# Side-chain changes in a nanobody designed against an eL8/eL30/eS12/Gadd45 domain protein

The target is the ribosomal protein eL8/eL30/eS12/Gadd45 domain-containing protein of Halolactibacillus alkaliphilus.

Target sequence: MSNEQKILNLVGLATRARCAVFGEDQILKTIRNKEAKLVLLASDIGANTGKTLTDKSIYYGIPCRTFVEEAQLSQAVGKSRRVAVAITDAGFAKKMLSLLD

Starting nanobody, numbered sequentially along the chain: QVQLQESGGGVVGPGGSLRLACAFSGRTFSTFNMAWFRQTPGEERDFVAAIFYGDGLTSYGDFVEGRFTITRDNAKNTVNLQMNFLKPEDTADYYCAAFDVTAPGGGKKYWGQGTQVTVSS

Predicted complex (target, then binder):
Amino acid sequence: MSNEQKILNLVGLATRARCAVFGEDQILKTIRNKEAKLVLLASDIGANTGKTLTDKSIYYGIPCRTFVEEAQLSQAVGKSRRVAVAITDAGFAKKMLSLLD
Amino acid sequence: QVQLQESGGGVVGPGGSLRLACAFSGRTFSTFNMAWFRQTPGEERDFVAAIFYGDGLTSYGDFVEGRFTITRDNAKNTVNLQMNFLKPEDTADYYCAAFDVTAPGGGKKYWGQGTQVTVSS
Repeated sequence: MSNEQKILNLVGLATRARCAVFGEDQILKTIRNKEAKLVLLASDIGANTGKTLTDKSIYYGIPCRTFVEEAQLSQAVGKSRRVAVAITDAGFAKKMLSLLD
Repeated sequence: QVQLQESGGGVVGPGGSLRLACAFSGRTFSTFNMAWFRQTPGEERDFVAAIFYGDGLTSYGDFVEGRFTITRDNAKNTVNLQMNFLKPEDTADYYCAAFDVTAPGGGKKYWGQGTQVTVSS
């Protein structure tokens, strides 16, 4: 079983736990107030949104990673059109980073 | 099929302690992320704690404030929640949840039937 599947399972659990934030504006808010502990980007995120989230993550010192396509991310959380997620819990973020890195 | 059975709930005074247990059966326990959630009437379930498969990393809801500890015993197929310094606001039904890491599409989840914790002055 791939690390991508393990991370998708964790994103699903984090979403249920209300430790996942979606939407560019809401994610940017969590980056600015340092609630975000990890930002995950879909590999097919639009260039403008991807650049904005990446640049702000770097500026505020928030880990930022690209992994799966939008379709896989959306399926894991039972939604549509989810191109990015901010993980706001340090424990979930630490586990996900251990699988990414 | 996965079955989850909670136990250990009860009535306790403020500042007291309880230890919840969750018995897991039906599948390979070690490939599941395990969690506790709680619910009061008329509200959505709130995240309490999780313990991740493999390395045993944990996460806690903000309201826990260091008072609860989640552990798992892969030999006995159990998850425990040690609850200390209980407050009246901890009164809720506590549910064990299991998230199947091996299932496609980000996993499948299973819920227990819950155990009541009542903290009364």

Every structure and outcome described here is a computational prediction, not a measurement.

1. Changing the starting nanobody by A50I and G106Y is predicted to destabilize the complex severely. Binder Ala50, in CDR2, only grazes target Leu13 and Phe92, while Gly106, in CDR3, makes a backbone hydrogen bond to target Asn9. Both replacements add bulk and may crowd the interface, but no reliable pose emerges to show which matters. The starting design remains the template, the best design so far.

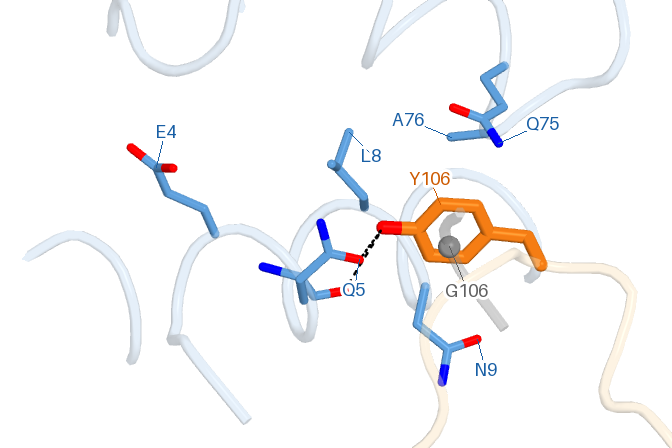
G106Y near target Leu8, Asn9, Gln75 and Ala76, with the old side chain gray, the new one orange and target residues blue. Dashes in these pictures mark polar contacts in a single prediction; the text goes by what most predictions agree on, which may be fewer bonds.

2. With F52I, the nanobody is predicted to bind more weakly. Its CDR2 residue Phe52 lies against target Leu10, Phe92 and Lys95, whereas isoleucine meets Asn9, Leu10 and Leu13 in a shifted pose. Binder Asp55 gains a salt bridge to target Lys6, but Asp46 loses its own to Arg18. The shorter, branched side chain probably fits this patch less well, and the change is dropped.

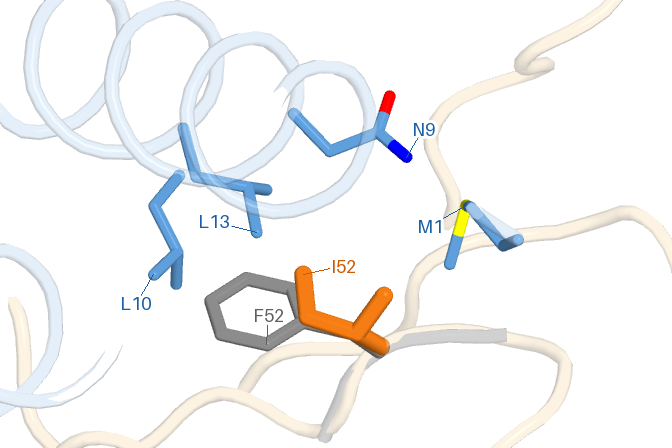
F52I near target Asn9, Leu10 and Leu13, with the old binder laid onto the new pose.

3. N33D, in CDR1, is inferior by the score and is set aside. Binder Asn33 hydrogen-bonds to target Asn9; aspartate loses that bond and only brushes Leu10 and Leu13. The backbone bonds from CDR3 to Asn9 also rearrange. The lost bond may account for the decline in this template.

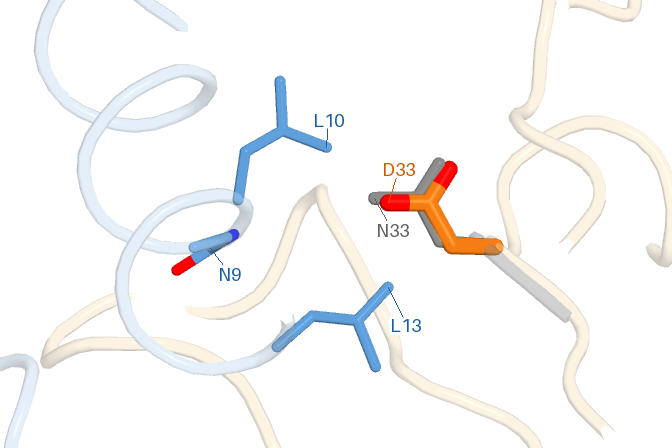
N33D beside target Asn9, Leu10 and Leu13.

4. Together, F52Y, Y53H and L57D are predicted to diminish binding sharply. In the template, Phe52 covers target Leu10, Phe92 and Lys95, Tyr53 contacts Lys6 and bonds through its backbone to Lys95, and Leu57 rests on Lys94 and Lys95. Making this CDR2 surface more polar may spoil its packing, though without a dependable pose no single change can be blamed. None is kept.

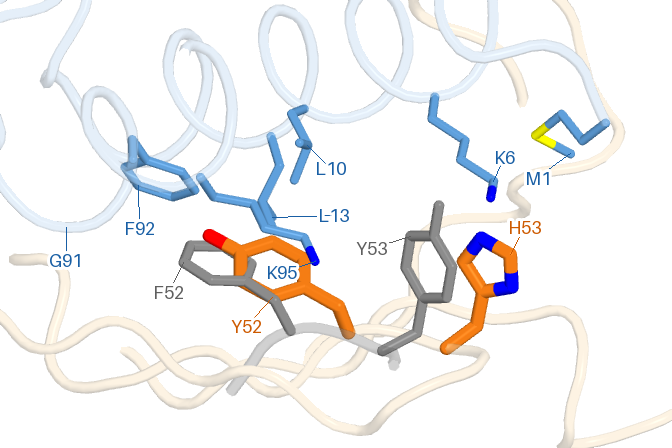
F52Y and Y53H near target Lys6, Leu10, Phe92 and Lys95.

5. Y53G is predicted to bind far more weakly and is discarded. Glycine removes the binder ring that leans on target Lys6, and may loosen the backbone that bonds to Lys95. The model finds no convincing pose, suggesting that position 53 needs a substantial side chain.

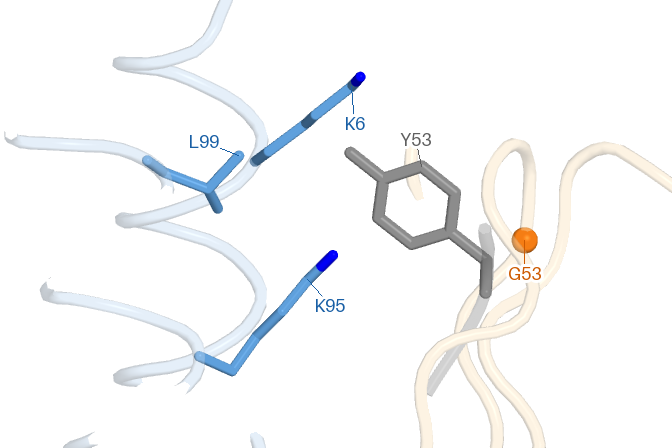
Y53G near target Lys6, Lys95 and Leu99.

6. The design carrying L57E and G106I is greatly inferior by the score, so the template stands. Although opposite in charge to target Lys94 and Lys95, binder Glu57 hardly reaches them, where leucine packs against both. Ile106 exchanges the backbone bond to Asn9 for contact with target Gln75 through Gly78. Binder Tyr53 and Asp55 also lose contacts with Lys95, which may contribute, but the two changes cannot be separated.

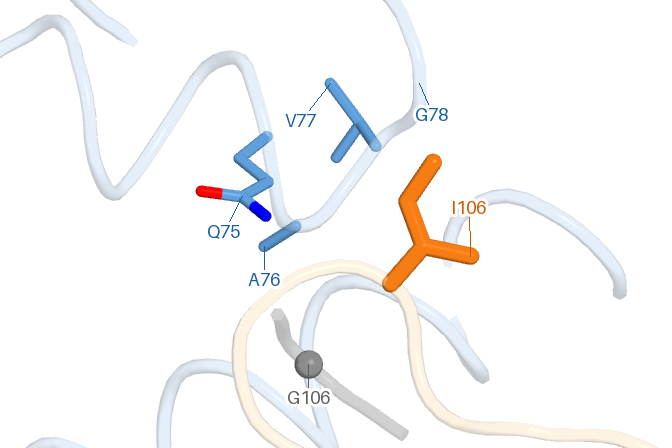
G106I beside target Gln75, Ala76, Val77 and Gly78, with the old binder laid onto the new pose.

7. F52L with G106H leaves predicted binding about the same. The pose shifts, and binder Leu52 gives up target Phe92 and Lys95 to lie on Asn9 and Leu10. His106 packs against target Asn9 and Gly12 in place of the glycine's backbone bond. Gains and losses apparently balance, so neither original residue is indispensable, but the pair is not adopted.

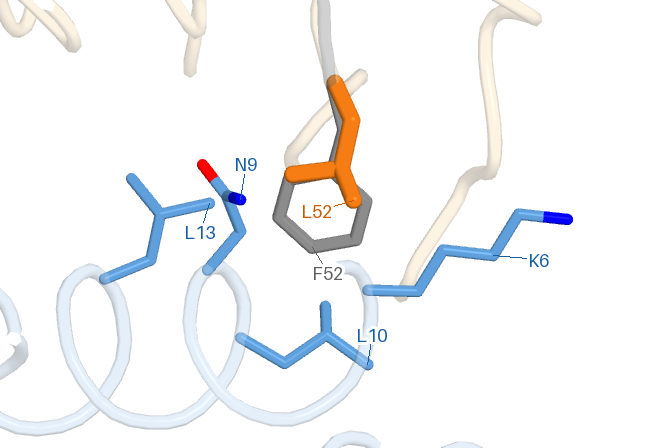
F52L near target Lys6, Asn9, Leu10 and Leu13, with the old binder laid onto the new pose.

8. D55G is predicted to destabilize the complex strongly. Binder Asp55, in CDR2, both packs against target Lys95 and forms a salt bridge with it. Glycine can do neither, and no trustworthy pose remains. The charge pair probably anchors this loop, and aspartate is retained.

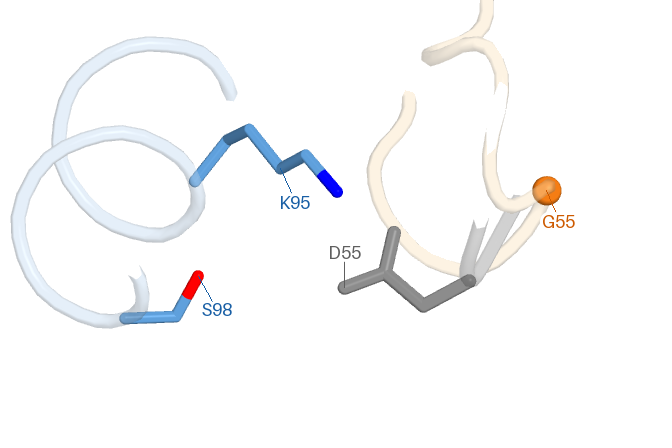
D55G near target Lys95 and Ser98, with the variant laid onto the earlier pose.

9. Combining F52A, F99L and G106R gives a design predicted to bind much more weakly, and it is abandoned. The binder loses the Phe52 ring from the patch around target Phe92, and the CDR3 ring of Phe99 from Leu13 and Arg16. A long cation also replaces the glycine that bonds to target Asn9. With no settled pose, any of the three could be responsible.

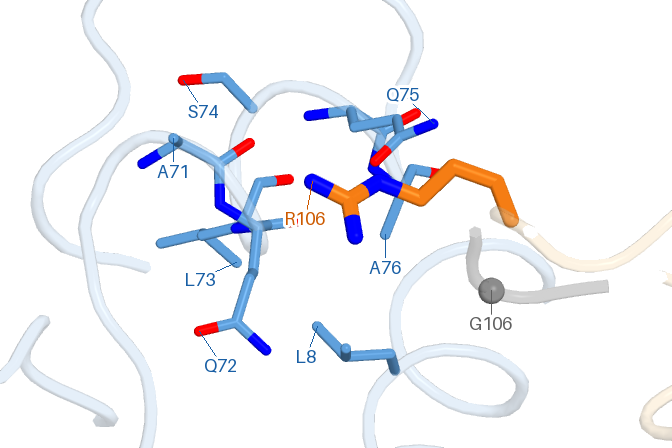
G106R near target Leu8, Gln72, Gln75 and Ala76, with the variant laid onto the earlier pose.

10. K109D is predicted to boost binding. Lys109, in the binder's CDR3, holds a positive charge against target Arg16, while aspartate forms a salt bridge with that arginine. Turning repulsion into attraction is the likely benefit, even though binder Asn33 loses its hydrogen bond to Asn9. This design becomes the template.

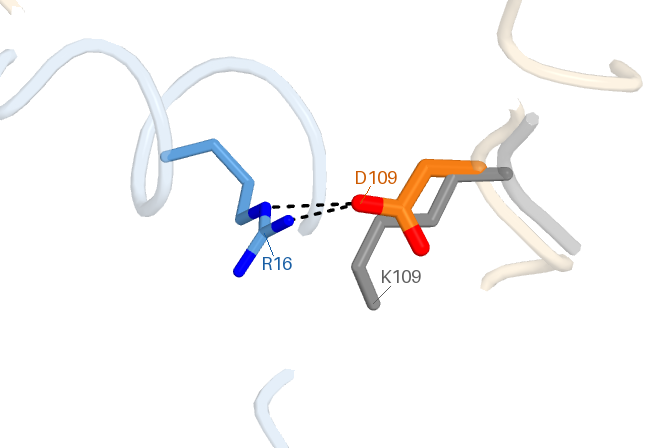
K109D beside target Arg16.

11. L57I and F99H together are level with the new template by the score and are not carried forward. Binder Ile57 keeps the contacts with target Lys94 and Lys95 and adds Gly91. His99 stays on target Leu13, adds packing on Asn9, and hydrogen-bonds to the Asn9 backbone and to Arg16. These gains may be offset by binder Phe37 losing contact with Leu13 and Arg16.

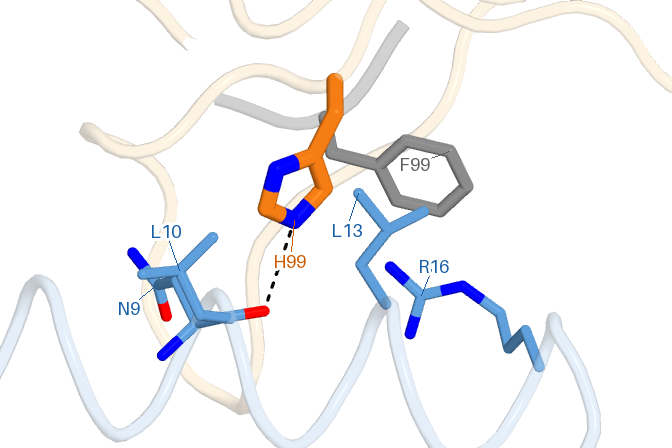
F99H among target Asn9, Leu10, Leu13 and Arg16.

12. Y53W with L57I is predicted to bind more tightly, and both changes enter the template. In the preceding template, binder Tyr53 packs only on target Lys95. Tryptophan spans Lys6, Lys95 and Leu99 while preserving the backbone bond to Lys95, and Ile57 again adds Gly91. A broad indole ring plausibly suits leucine and the hydrocarbon stems of lysines, although the tryptophan is not tested alone.

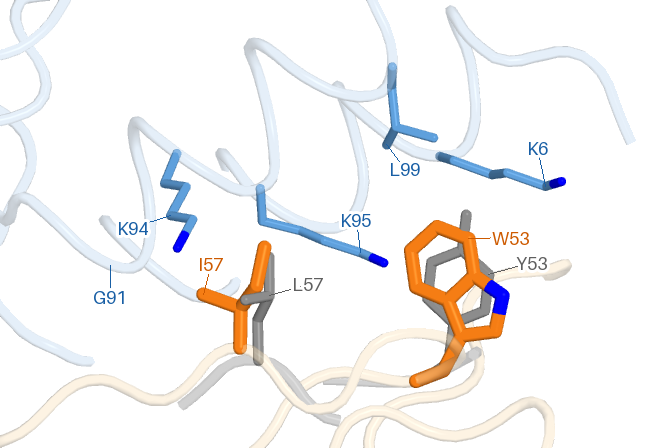
Y53W and L57I against target Lys6, Gly91, Lys94, Lys95 and Leu99.

13. S59K, F99Y and G107A are jointly predicted to diminish binding drastically and are rejected. Binder Ser59, in CDR2, hydrogen-bonds to target Asp89 and sits against Gly91 and Phe92. Phe99 covers target Leu13 and Arg16, and Gly107 skims Asn9 and Arg16. Every replacement is larger, so crowding is possible, but there is no credible pose to confirm it.

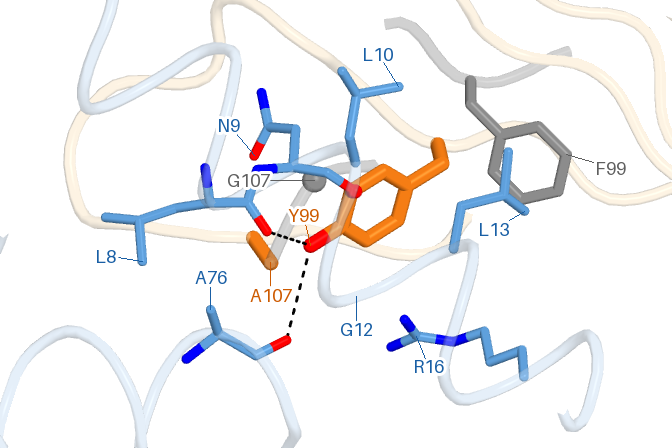
F99Y and G107A near target Asn9, Gly12, Leu13 and Arg16.

14. On its own, F99H makes no appreciable difference to predicted binding, and the template is unchanged. The histidine again packs on target Asn9 and Leu13 and bonds to the Asn9 backbone and Arg16. Binder Phe37 loses contact with Arg16, and Gly105 loses a backbone bond to target Gln5. The polar ring seems to offer an even trade for phenylalanine.

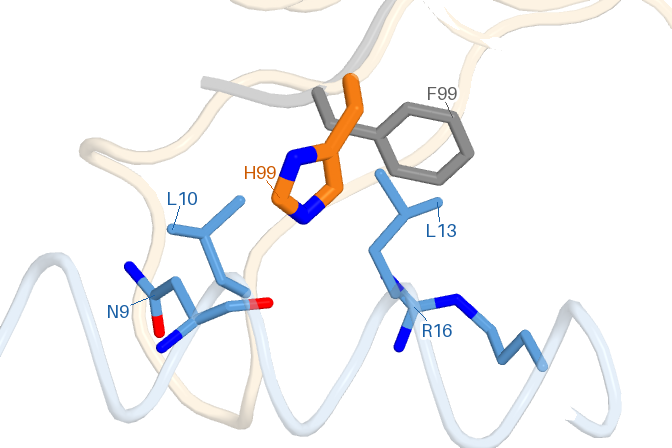
F99H among target Asn9, Leu10, Leu13 and Arg16.

15. The combination of N33D, F99H and V101M is predicted to stabilize the complex and becomes the template. In CDR3, Val101 scarcely meets target Lys6 and Asn9, whereas the longer methionine packs on Lys6 and makes a backbone bond to Asn9. His99 also bonds to the Asn9 backbone. Binder position 33 has already lost its hydrogen bond, so aspartate may now cost little. Since F99H alone is neutral and N33D alone is unfavorable in the starting design, methionine is a plausible source of the gain, but no design isolates it.

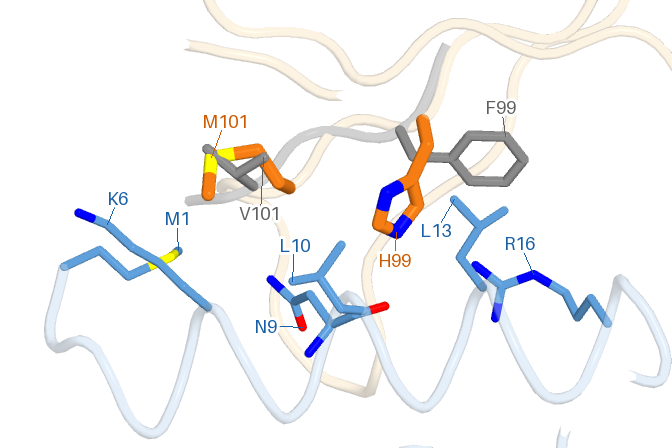
F99H and V101M near target Lys6, Asn9, Leu13 and Arg16.

16. D55W is far inferior by the score and is not retained. The binder's salt bridge and packing with target Lys95 disappear, and tryptophan finds no stable contact. As with glycine, the loss of the negative charge is the likely cause.

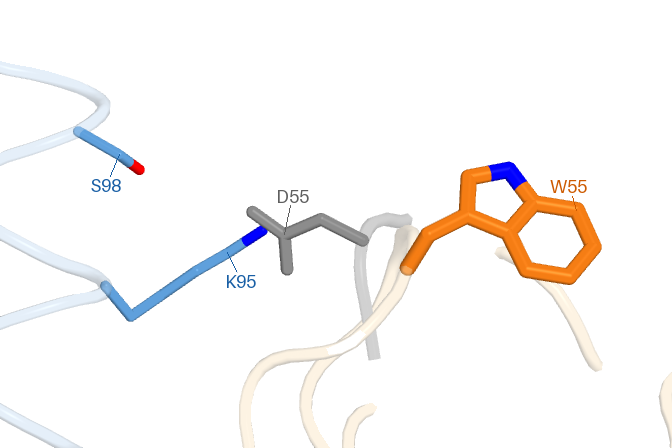
D55W near target Lys95 and Ser98.

The best design overall is design 15, which carries N33D, Y53W, L57I, F99H, V101M and K109D. It is predicted to bind far more tightly than the starting nanobody, with a confidently modelled interface.

Final sequence: QVQLQESGGGVVGPGGSLRLACAFSGRTFSTFDMAWFRQTPGEERDFVAAIFWGDGITSYGDFVEGRFTITRDNAKNTVNLQMNFLKPEDTADYYCAAHDMTAPGGGKDYWGQGTQVTVSS

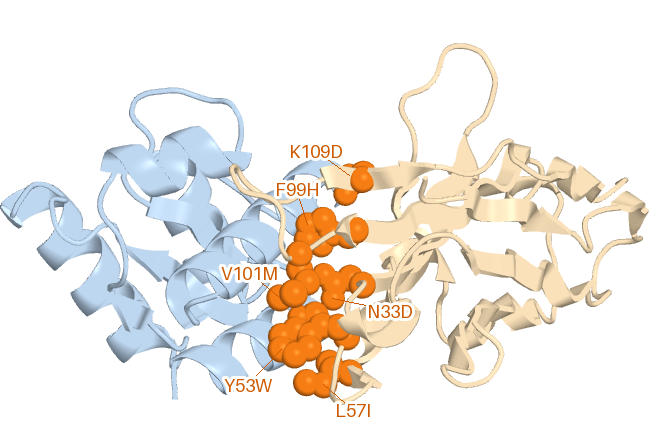
The final complex, with the target pale blue, the binder pale orange and side chains that differ from the start shown as orange spheres.

The predictions favor a binder that answers the target's positive charges with acids: Asp55 for target Lys95, Asp109 for Arg16, and framework Glu44 and Asp46 for Arg18, although these last two are never varied. Around them, they favor nonpolar packing, with binder Phe47 and Phe52 against target Phe92, a large aromatic at position 53 across Lys6, Lys95 and Leu99, and leucine or isoleucine at 57 along Lys94 and Lys95. The small, polar Ser59 supplies a hydrogen bond to target Asp89. In CDR3, they favor phenylalanine or histidine at 99 over target Leu13, probably methionine at 101 against Lys6, and a backbone able to bond repeatedly to Asn9.

The predictions disfavor removing the acid at binder position 55, glycine at 53, isoleucine at 52 and a like charge facing target Arg16. Acids at 57, bulky residues at 106 other than histidine, and lysine at 59 also warrant caution, though each is tested only alongside other changes.